# Designing a nanobody against a DUF5318 protein

The target is a DUF5318 domain-containing protein from an Acidimicrobiaceae bacterium. The binding site combines strands, helices and neighboring loops. All structures and outcomes here are computed, not measured.

Target sequence: MAIGPATRGLVPDPRPADVDYRLVRQGRLTAFRNGVLARDLVCDAQPMLRRNAHHCGKRTGETCPVCEEYELAHVVYVFGPRLPAHGRCLSAPGELARYDARPGTFAVYTVEVCAACAWNHLVRVSSIGRG

Starting nanobody: QVQLVESGGGLVQAGGSLRLSCAASGITLSHYITAWYRQDPGKQRALVARIFPGGSTIYDDSVKGRFTISRDNAKNTVHLQMNSLKPEDTAVYYCNAELGPFQQGYWGQGTQVTVSS

In silico complex, binder last:
């Protein structure tokens, strides 16, 4: 049977049409571990993203791959019509479904963040909306 | 190593056009959120235009209808077509690439655009 959009929770479930960033992430981590990328270039989450990870993030159970000490959070941003240029951070379950019901196409960014050391990386880009 | 190299700036009369280019090496731009920013003396860099991996775009209100951002995946370049230029468009323009919101990302060294009246 058809499965509706994976938009009920705070973080979208993965879907085949999503753009997956795991290979890009692994390449950046390899470059960091090999000394090619400085820590400042991988741990570059700005204060707003770190704050949003702390206040709005969903716990992942996974340890930060850089500091190896603190848990990663997933933070979700939506971009699209009538939204700020920097996107809107989602903080409550059900918000994805509200955007999915709107006319237009919305890009949904799932970002992993270590609020302690500022590591961050895009995990997945999803598309929602009635457009 | 990652490099972003801007080109296409210069001096142009008001009403004229310029096409800025940003060539990337060390990353695949189609995976990144890419953008053009401008910087006026003594001010912070301000967003001019952004293009997302899926191809959607966002523009500052002051440039809508005059500027167009585009990406050439085969050449790994991003462009800013600047039409109907005004003296107020005079600034250093920077190319930026990032993998998510509110990160430092990669920056080019900038290209000067000067629009004379």
């Amino acid at each position: 049977m058809a499965i509706g959009p994976a938009t009920r929770g705070l973080v979208p479930d993965p879907r085949p049409a999503d753009v997956d960033y795991r290979l890009v992430r692994q390449g950046r981590l390899t470059a960091f571990r090999n000394g090619v990328l400085a820590r400042d270039l991988v741990c570059d989450a700005q204060p707003m993203l770190r704050r949003n990870a702390h206040h709005c993030g969903k716990r992942t159970g996974e340890t930060c791959p850089v500091c190896e000490e603190y848990e990663l959070a997933h933070v979700v941003y939506v971009f699209g019509p009538r939204l700020p240029a920097h996107g809107r951070c989602l903080s409550a379950p059900g918000e994805l479904a509200r955007y999915d019901a709107r006319p237009g196409t919305f890009a949904v960014y799932t970002v992993e963040v270590c609020a302690a050391c500022a590591w961050n990386h895009l995990v997945r880009v999803s598309s929602i909306g009635r457009g | 190593q990652v490099q972003l190299v801007e080109s296409g700036g210069g001096l142009v009369q008001a009403g004229g056009s310029l096409r800025l280019s940003c060539a990337a090496s060390g990353i695949t731009l189609s995976h990144y959120i890419t953008a053009w920013y401008r910087q006026d003396p003594g001010k912070q860099r301000a967003l001019v235009a952004r293009i997302f991996p899926g191809g959607s775009t966002i523009y500052d209100d002051s440039v809508k209808g005059r500027f167009t951002i585009s990406r050439d995946n085969a050449k790994n370049t991003v462009h800013l077509q600047m039409n109907s230029l005004k003296p107020e468009d005079t600034a250093v323009y920077y190319c930026n690439a990032e993998l998510g919101p509110f990160q430092q990302g990669y920056w080019g060294q900038g290209t000067q655009v000067t629009v004379s009246s």

Numbering is sequential along each chain rather than by an antibody scheme. Substitutions are always in the binder, and each trial starts from the best design so far.

## Trial 1: S56I

S56, in CDR2, has no lasting contact with the target. Is S56I predicted to improve binding, or is it a liability?

It improves predicted binding and is kept. Isoleucine rests against target T105, A107 and S127, probably burying surface that serine cannot reach.

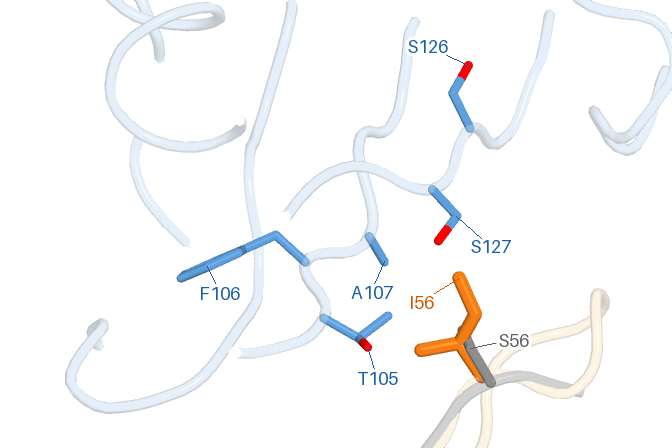
S56I near target T105, A107 and S127, with the old side chain gray, the new one orange and target residues blue. In every panel, a dashed line is a polar contact in that particular model; only those that persist from model to model count as bonds in the text.

## Trial 2: I33M and F102L

I33 (CDR1) touches target Y109. F102 (CDR3) contacts target M48, L49, Y77 and H86, and shares a backbone hydrogen bond with Q46. Does predicted binding rise after I33M and F102L?

Yes, sharply, and both are kept. M33 reaches target F79 as well as Y109, L102 retains most contacts, and binder D61 gains a salt bridge with target R82. Methionine's flexible reach may help, though neither substitution is tested alone.

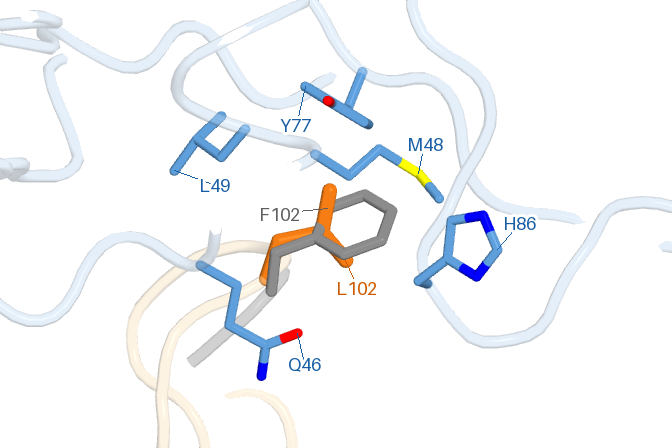
F102L among target Q46, M48, L49, Y77 and H86.

## Trial 3: M33N and I56S

M33 lies against target F79 and Y109, and I56 against T105, A107 and S127. Do M33N and I56S reduce predicted affinity?

Yes, greatly, so both are dropped. N33 hydrogen-bonds to target Y109 but loses F79, while S56 only grazes T105. The new bond apparently cannot repay the lost nonpolar contact.

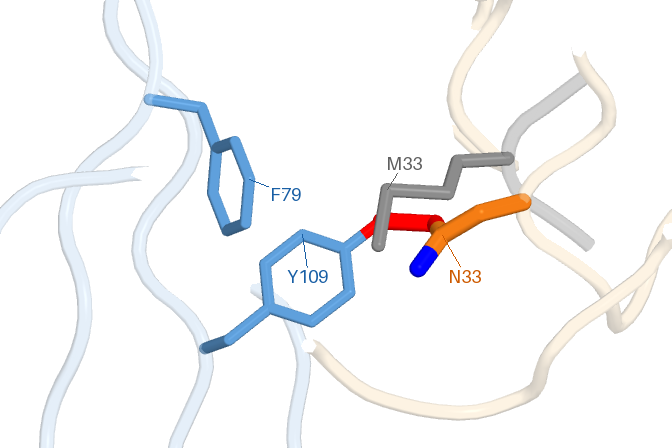
M33N beside target F79 and Y109.

## Trial 4: F52N

F52, in CDR2, sits against target F79, A107 and Y109. If you tried F52N, what would you anticipate for modelled binding?

A steep decline, so F52 stays. Asparagine only brushes target A107 and Y109, and the salt bridge to R82 disappears. A small amide seems a poor match for this largely aromatic patch.

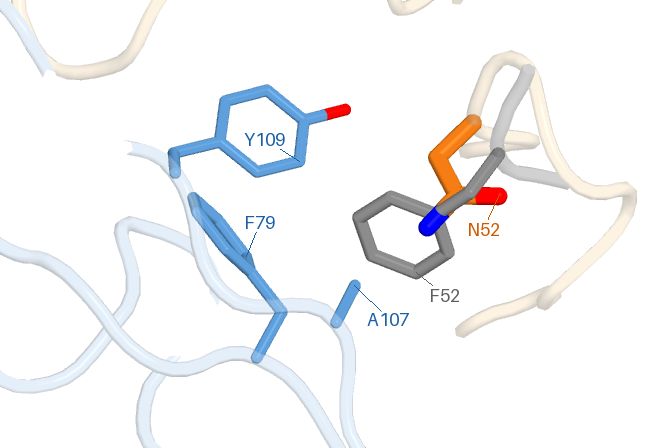
F52N beside target F79, A107 and Y109.

## Trial 5: R50V

Binder R50, in CDR2, hydrogen-bonds to the backbone of target A85. Is the target predicted to be bound less tightly after R50V?

Yes, much less tightly, so R50 stays. Valine makes no lasting contact, the binder shifts, and its contacts with target V24 and R82 are among the losses. The arginine's bond probably helps position the nanobody.

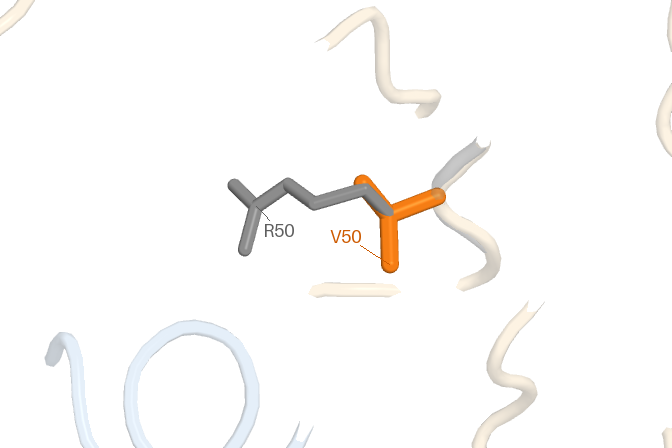
R50V, with the old binder overlaid on the new pose and no target residue near enough to draw.

## Trial 6: Y106F

Y106, in CDR3, grazes target R28. Going by the prediction, would you regret ordering Y106F?

Not really. Predicted binding is about unchanged, and the substitution is not adopted. Phenylalanine has no persistent contact, suggesting that the hydroxyl contributes little.

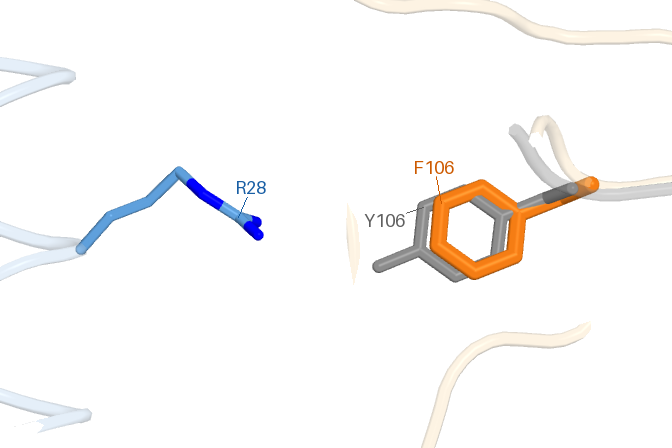
Y106F near target R28.

## Trial 7: L102G

L102 touches target M48, L49, Y77 and H86 and pairs with the Q46 backbone. Is L102G predicted to improve binding, or is it a liability?

Neither; it is about neutral, and L102 stays. Glycine only skims target Q46, yet binder P53 gains contacts with target V19 and V125. These may compensate, or the leucine may matter less than its contacts suggest.

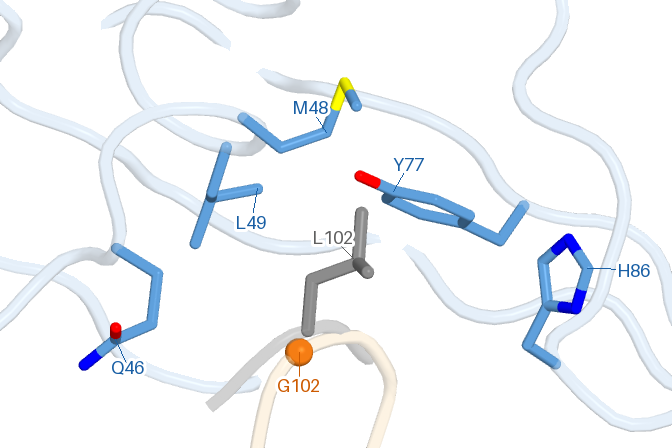
L102G among target Q46, M48, L49, Y77 and H86.

## Trial 8: Y32R, R50K, L99T and Y106Q

Y32 (CDR1) and Y106 graze target R28, R50 bonds to target A85, and L99 (CDR3) touches target Y21 and H121. Does predicted binding rise with Y32R, R50K, L99T and Y106Q?

No, it falls sharply, and all are dropped. K50 preserves the bond, but R32 only brushes target Y21, and T99 and Q106 make no lasting contact. Two backbone bonds from CDR3 to target Q46 vanish. A loosened CDR3 is plausible, but no single substitution can be blamed.

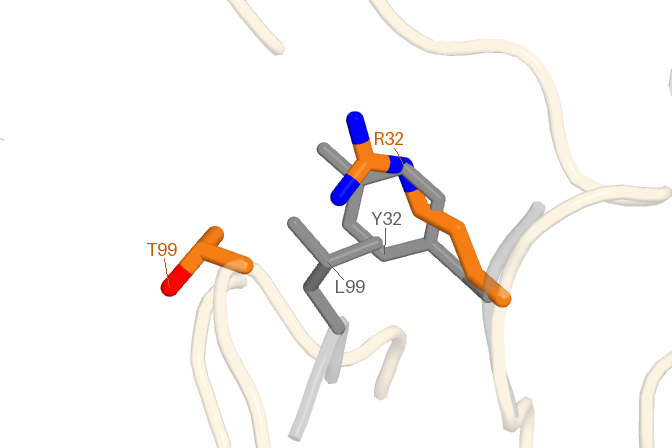
L99T and Y32R, with the old binder overlaid on the new pose and no target residue near enough to draw.

## Trial 9: Y106G

Y106 still just brushes target R28. Does Y106G reduce predicted affinity?

No, it raises it and is kept. Glycine has no stable contact, while binder P53 gains target V19, L99 trades target H121 for L122, and some other contacts fade. Removing the ring may let CDR3 settle differently, though the contacts give no clear explanation.

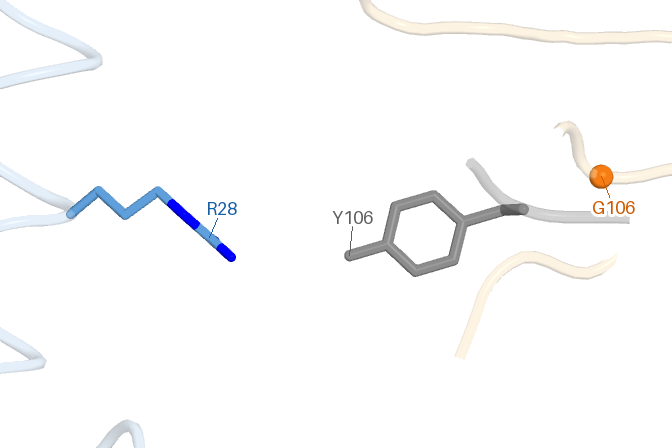
Y106G near target R28.

## Trial 10: H31I

H31, in CDR1, rests on target Y21 and bonds to it through its own backbone. What would you anticipate for modelled binding with H31I?

Essentially no change, so H31 stays. Isoleucine keeps both interactions, which apparently do not require histidine's ring.

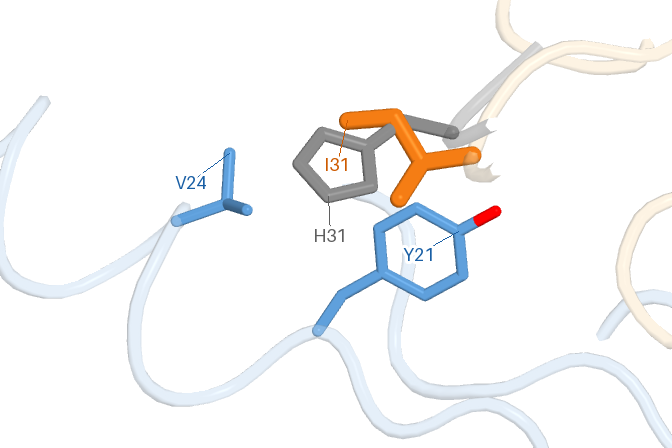
H31I beside target Y21 and V24.

## Trial 11: H31I, E98M, L99R and L102F

H31 contacts target Y21, while E98 (CDR3) has no regular partner. L99 touches target L122, and L102 meets Q46, M48, L49 and Y77. Is the target predicted to be bound less tightly after H31I, E98M, L99R and L102F?

No, more tightly, and all four are kept. I31 moves to target V24, M98 stays out of contact, and F102 meets target M48, Y77 and H86. R99 makes a backbone hydrogen bond to target Y109, despite lying near the like-charged R28. Binder F52 gains target V125, and P53 gains Y21. The benefit may come from this collective repacking.

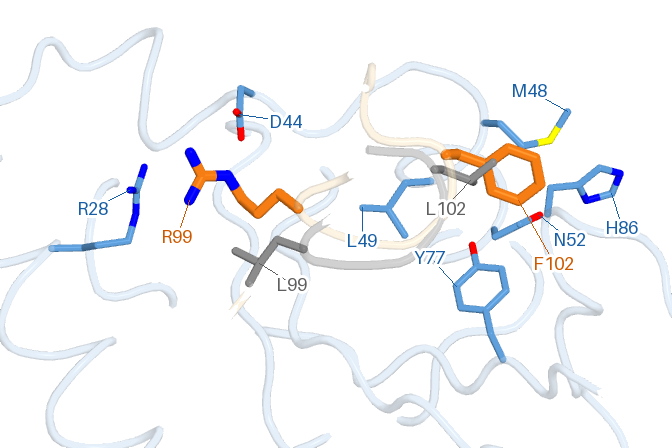
L102F and L99R near target R28, M48, Y77 and H86.

## Trial 12: Y32Q, R99L, F102G and Q103R

Y32 has no lasting contact, R99 bonds to target Y109, and F102 touches target M48, Y77 and H86. Q103 (CDR3) hydrogen-bonds to the backbone of target D44 and Q46. Going by the prediction, would you regret ordering Y32Q, R99L, F102G and Q103R?

Probably. Predicted binding is far worse, and all are dropped. The pose shifts, Q32 finds no partner, and L99 and G102 make only glancing contacts. R103 bonds to target N120 but approaches the positive R28. Since glycine at 102 is tolerated in trial 7, losing Q103's bonds may matter more, though it is not isolated.

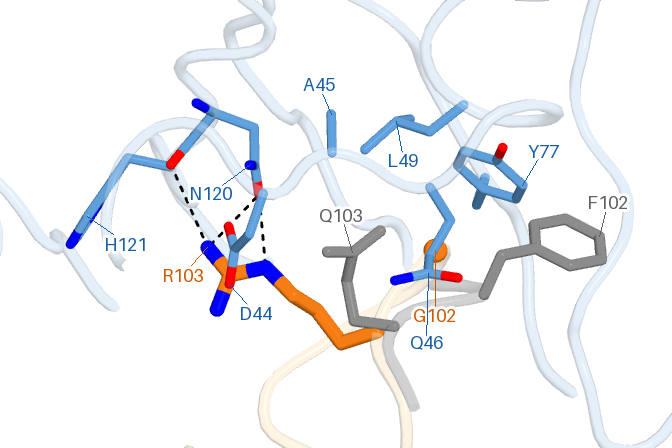
Q103R and F102G near target D44, Q46, L49 and N120.

## Trial 13: I31D, R50F, P101R and F102P

I31 touches target V24, and R50 bonds to target A85. P101 (CDR3) nestles against target Y77, F79 and Y109, with F102 on M48, Y77 and H86. Are I31D, R50F, P101R and F102P predicted to improve binding, or are they a liability?

They are a severe liability in the model and are dropped. No reliable pose emerges, so new contacts are unknown. Charges at nonpolar contacts, the loss of arginine's bond and a relocated proline could all contribute.

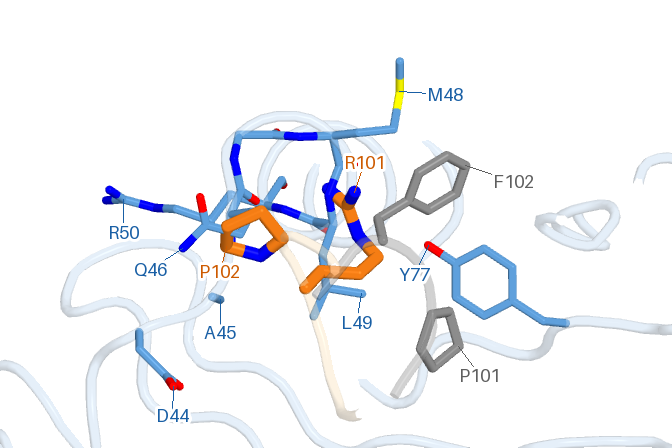
P101R and F102P overlaid on the earlier design's pose, near target Q46, M48, L49 and Y77.

## Trial 14: F52Y

F52 now touches target F79, A107, Y109 and V125. Does predicted binding rise after F52Y?

No, it falls steeply, and F52 stays. Tyrosine keeps three partners but loses target V125, and binder P53 and G54 lose their backbone bonds to target Y21. The added hydroxyl may crowd a snug site or be costly to bury.

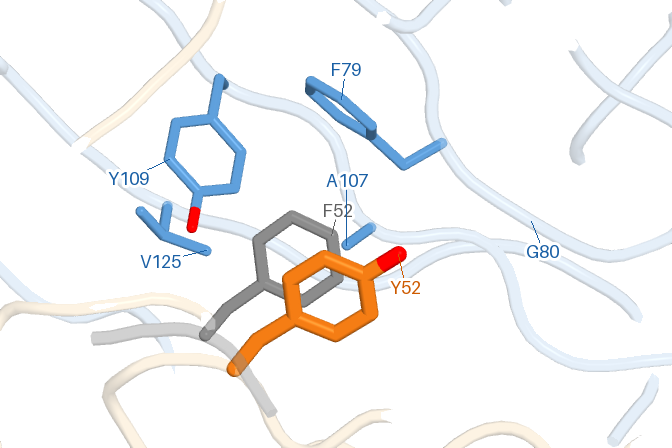
F52Y among target F79, A107, Y109 and V125.

## Trial 15: I31P, F52Y, I56F and I58T

I31 touches target V24, and F52 occupies the patch around target F79. I56 contacts target A107 and V125 through S127, while I58 (CDR2) meets target F79 and G80. Do I31P, F52Y, I56F and I58T reduce predicted affinity?

Yes, greatly, and all are dropped. P31 moves to target Y21, Y52 again loses V125, F56 shifts toward T105 and F106, and T58 only grazes P81 and T105. F52Y is damaging alone, so the other three are hard to judge.

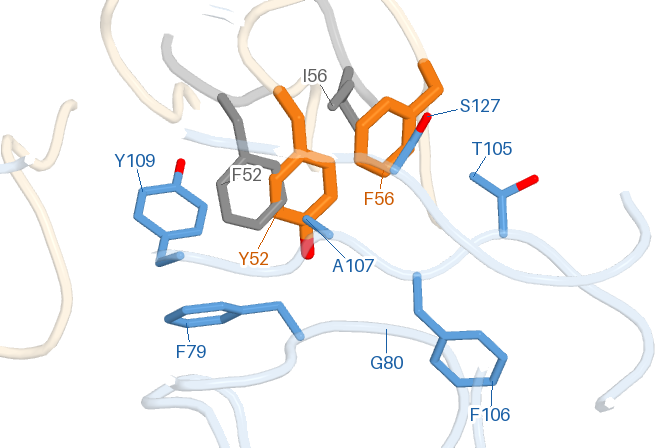
I56F and F52Y near target F79, T105, F106, A107 and Y109.

## What this target wants

The best design comes from trial 11 and carries H31I, I33M, S56I, E98M, L99R and Y106G. Its modelled interface is confident, and its predicted binding is far better than the start's.

Final nanobody: QVQLVESGGGLVQAGGSLRLSCAASGITLSIYMTAWYRQDPGKQRALVARIFPGGITIYDDSVKGRFTISRDNAKNTVHLQMNSLKPEDTAVYYCNAMRGPFQQGGWGQGTQVTVSS

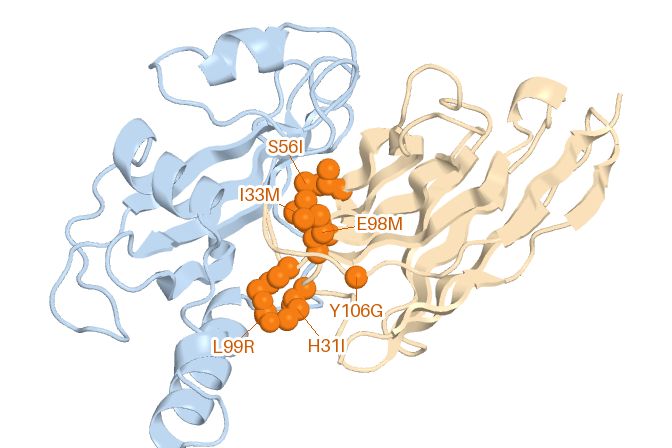
The final complex, with the target pale blue, the binder pale orange and side chains that differ from the start as orange spheres.

The predictions favor nonpolar coverage of the target's strands around F79, A107, Y109 and V125. Phenylalanine at binder position 52 and isoleucine at 56 have the clearest support, with M33, P53, I58 and P101 completing the patch. At its edges, they favor R50 bonding to the target A85 backbone, and probably Q103 bonding to target D44 and Q46. Binder positions 31 and 102 tolerate some variation, and glycine fares better than an aromatic ring at 106.

The models argue against asparagine or tyrosine at 52, valine at 50, and small polar residues at 33 and 56 together.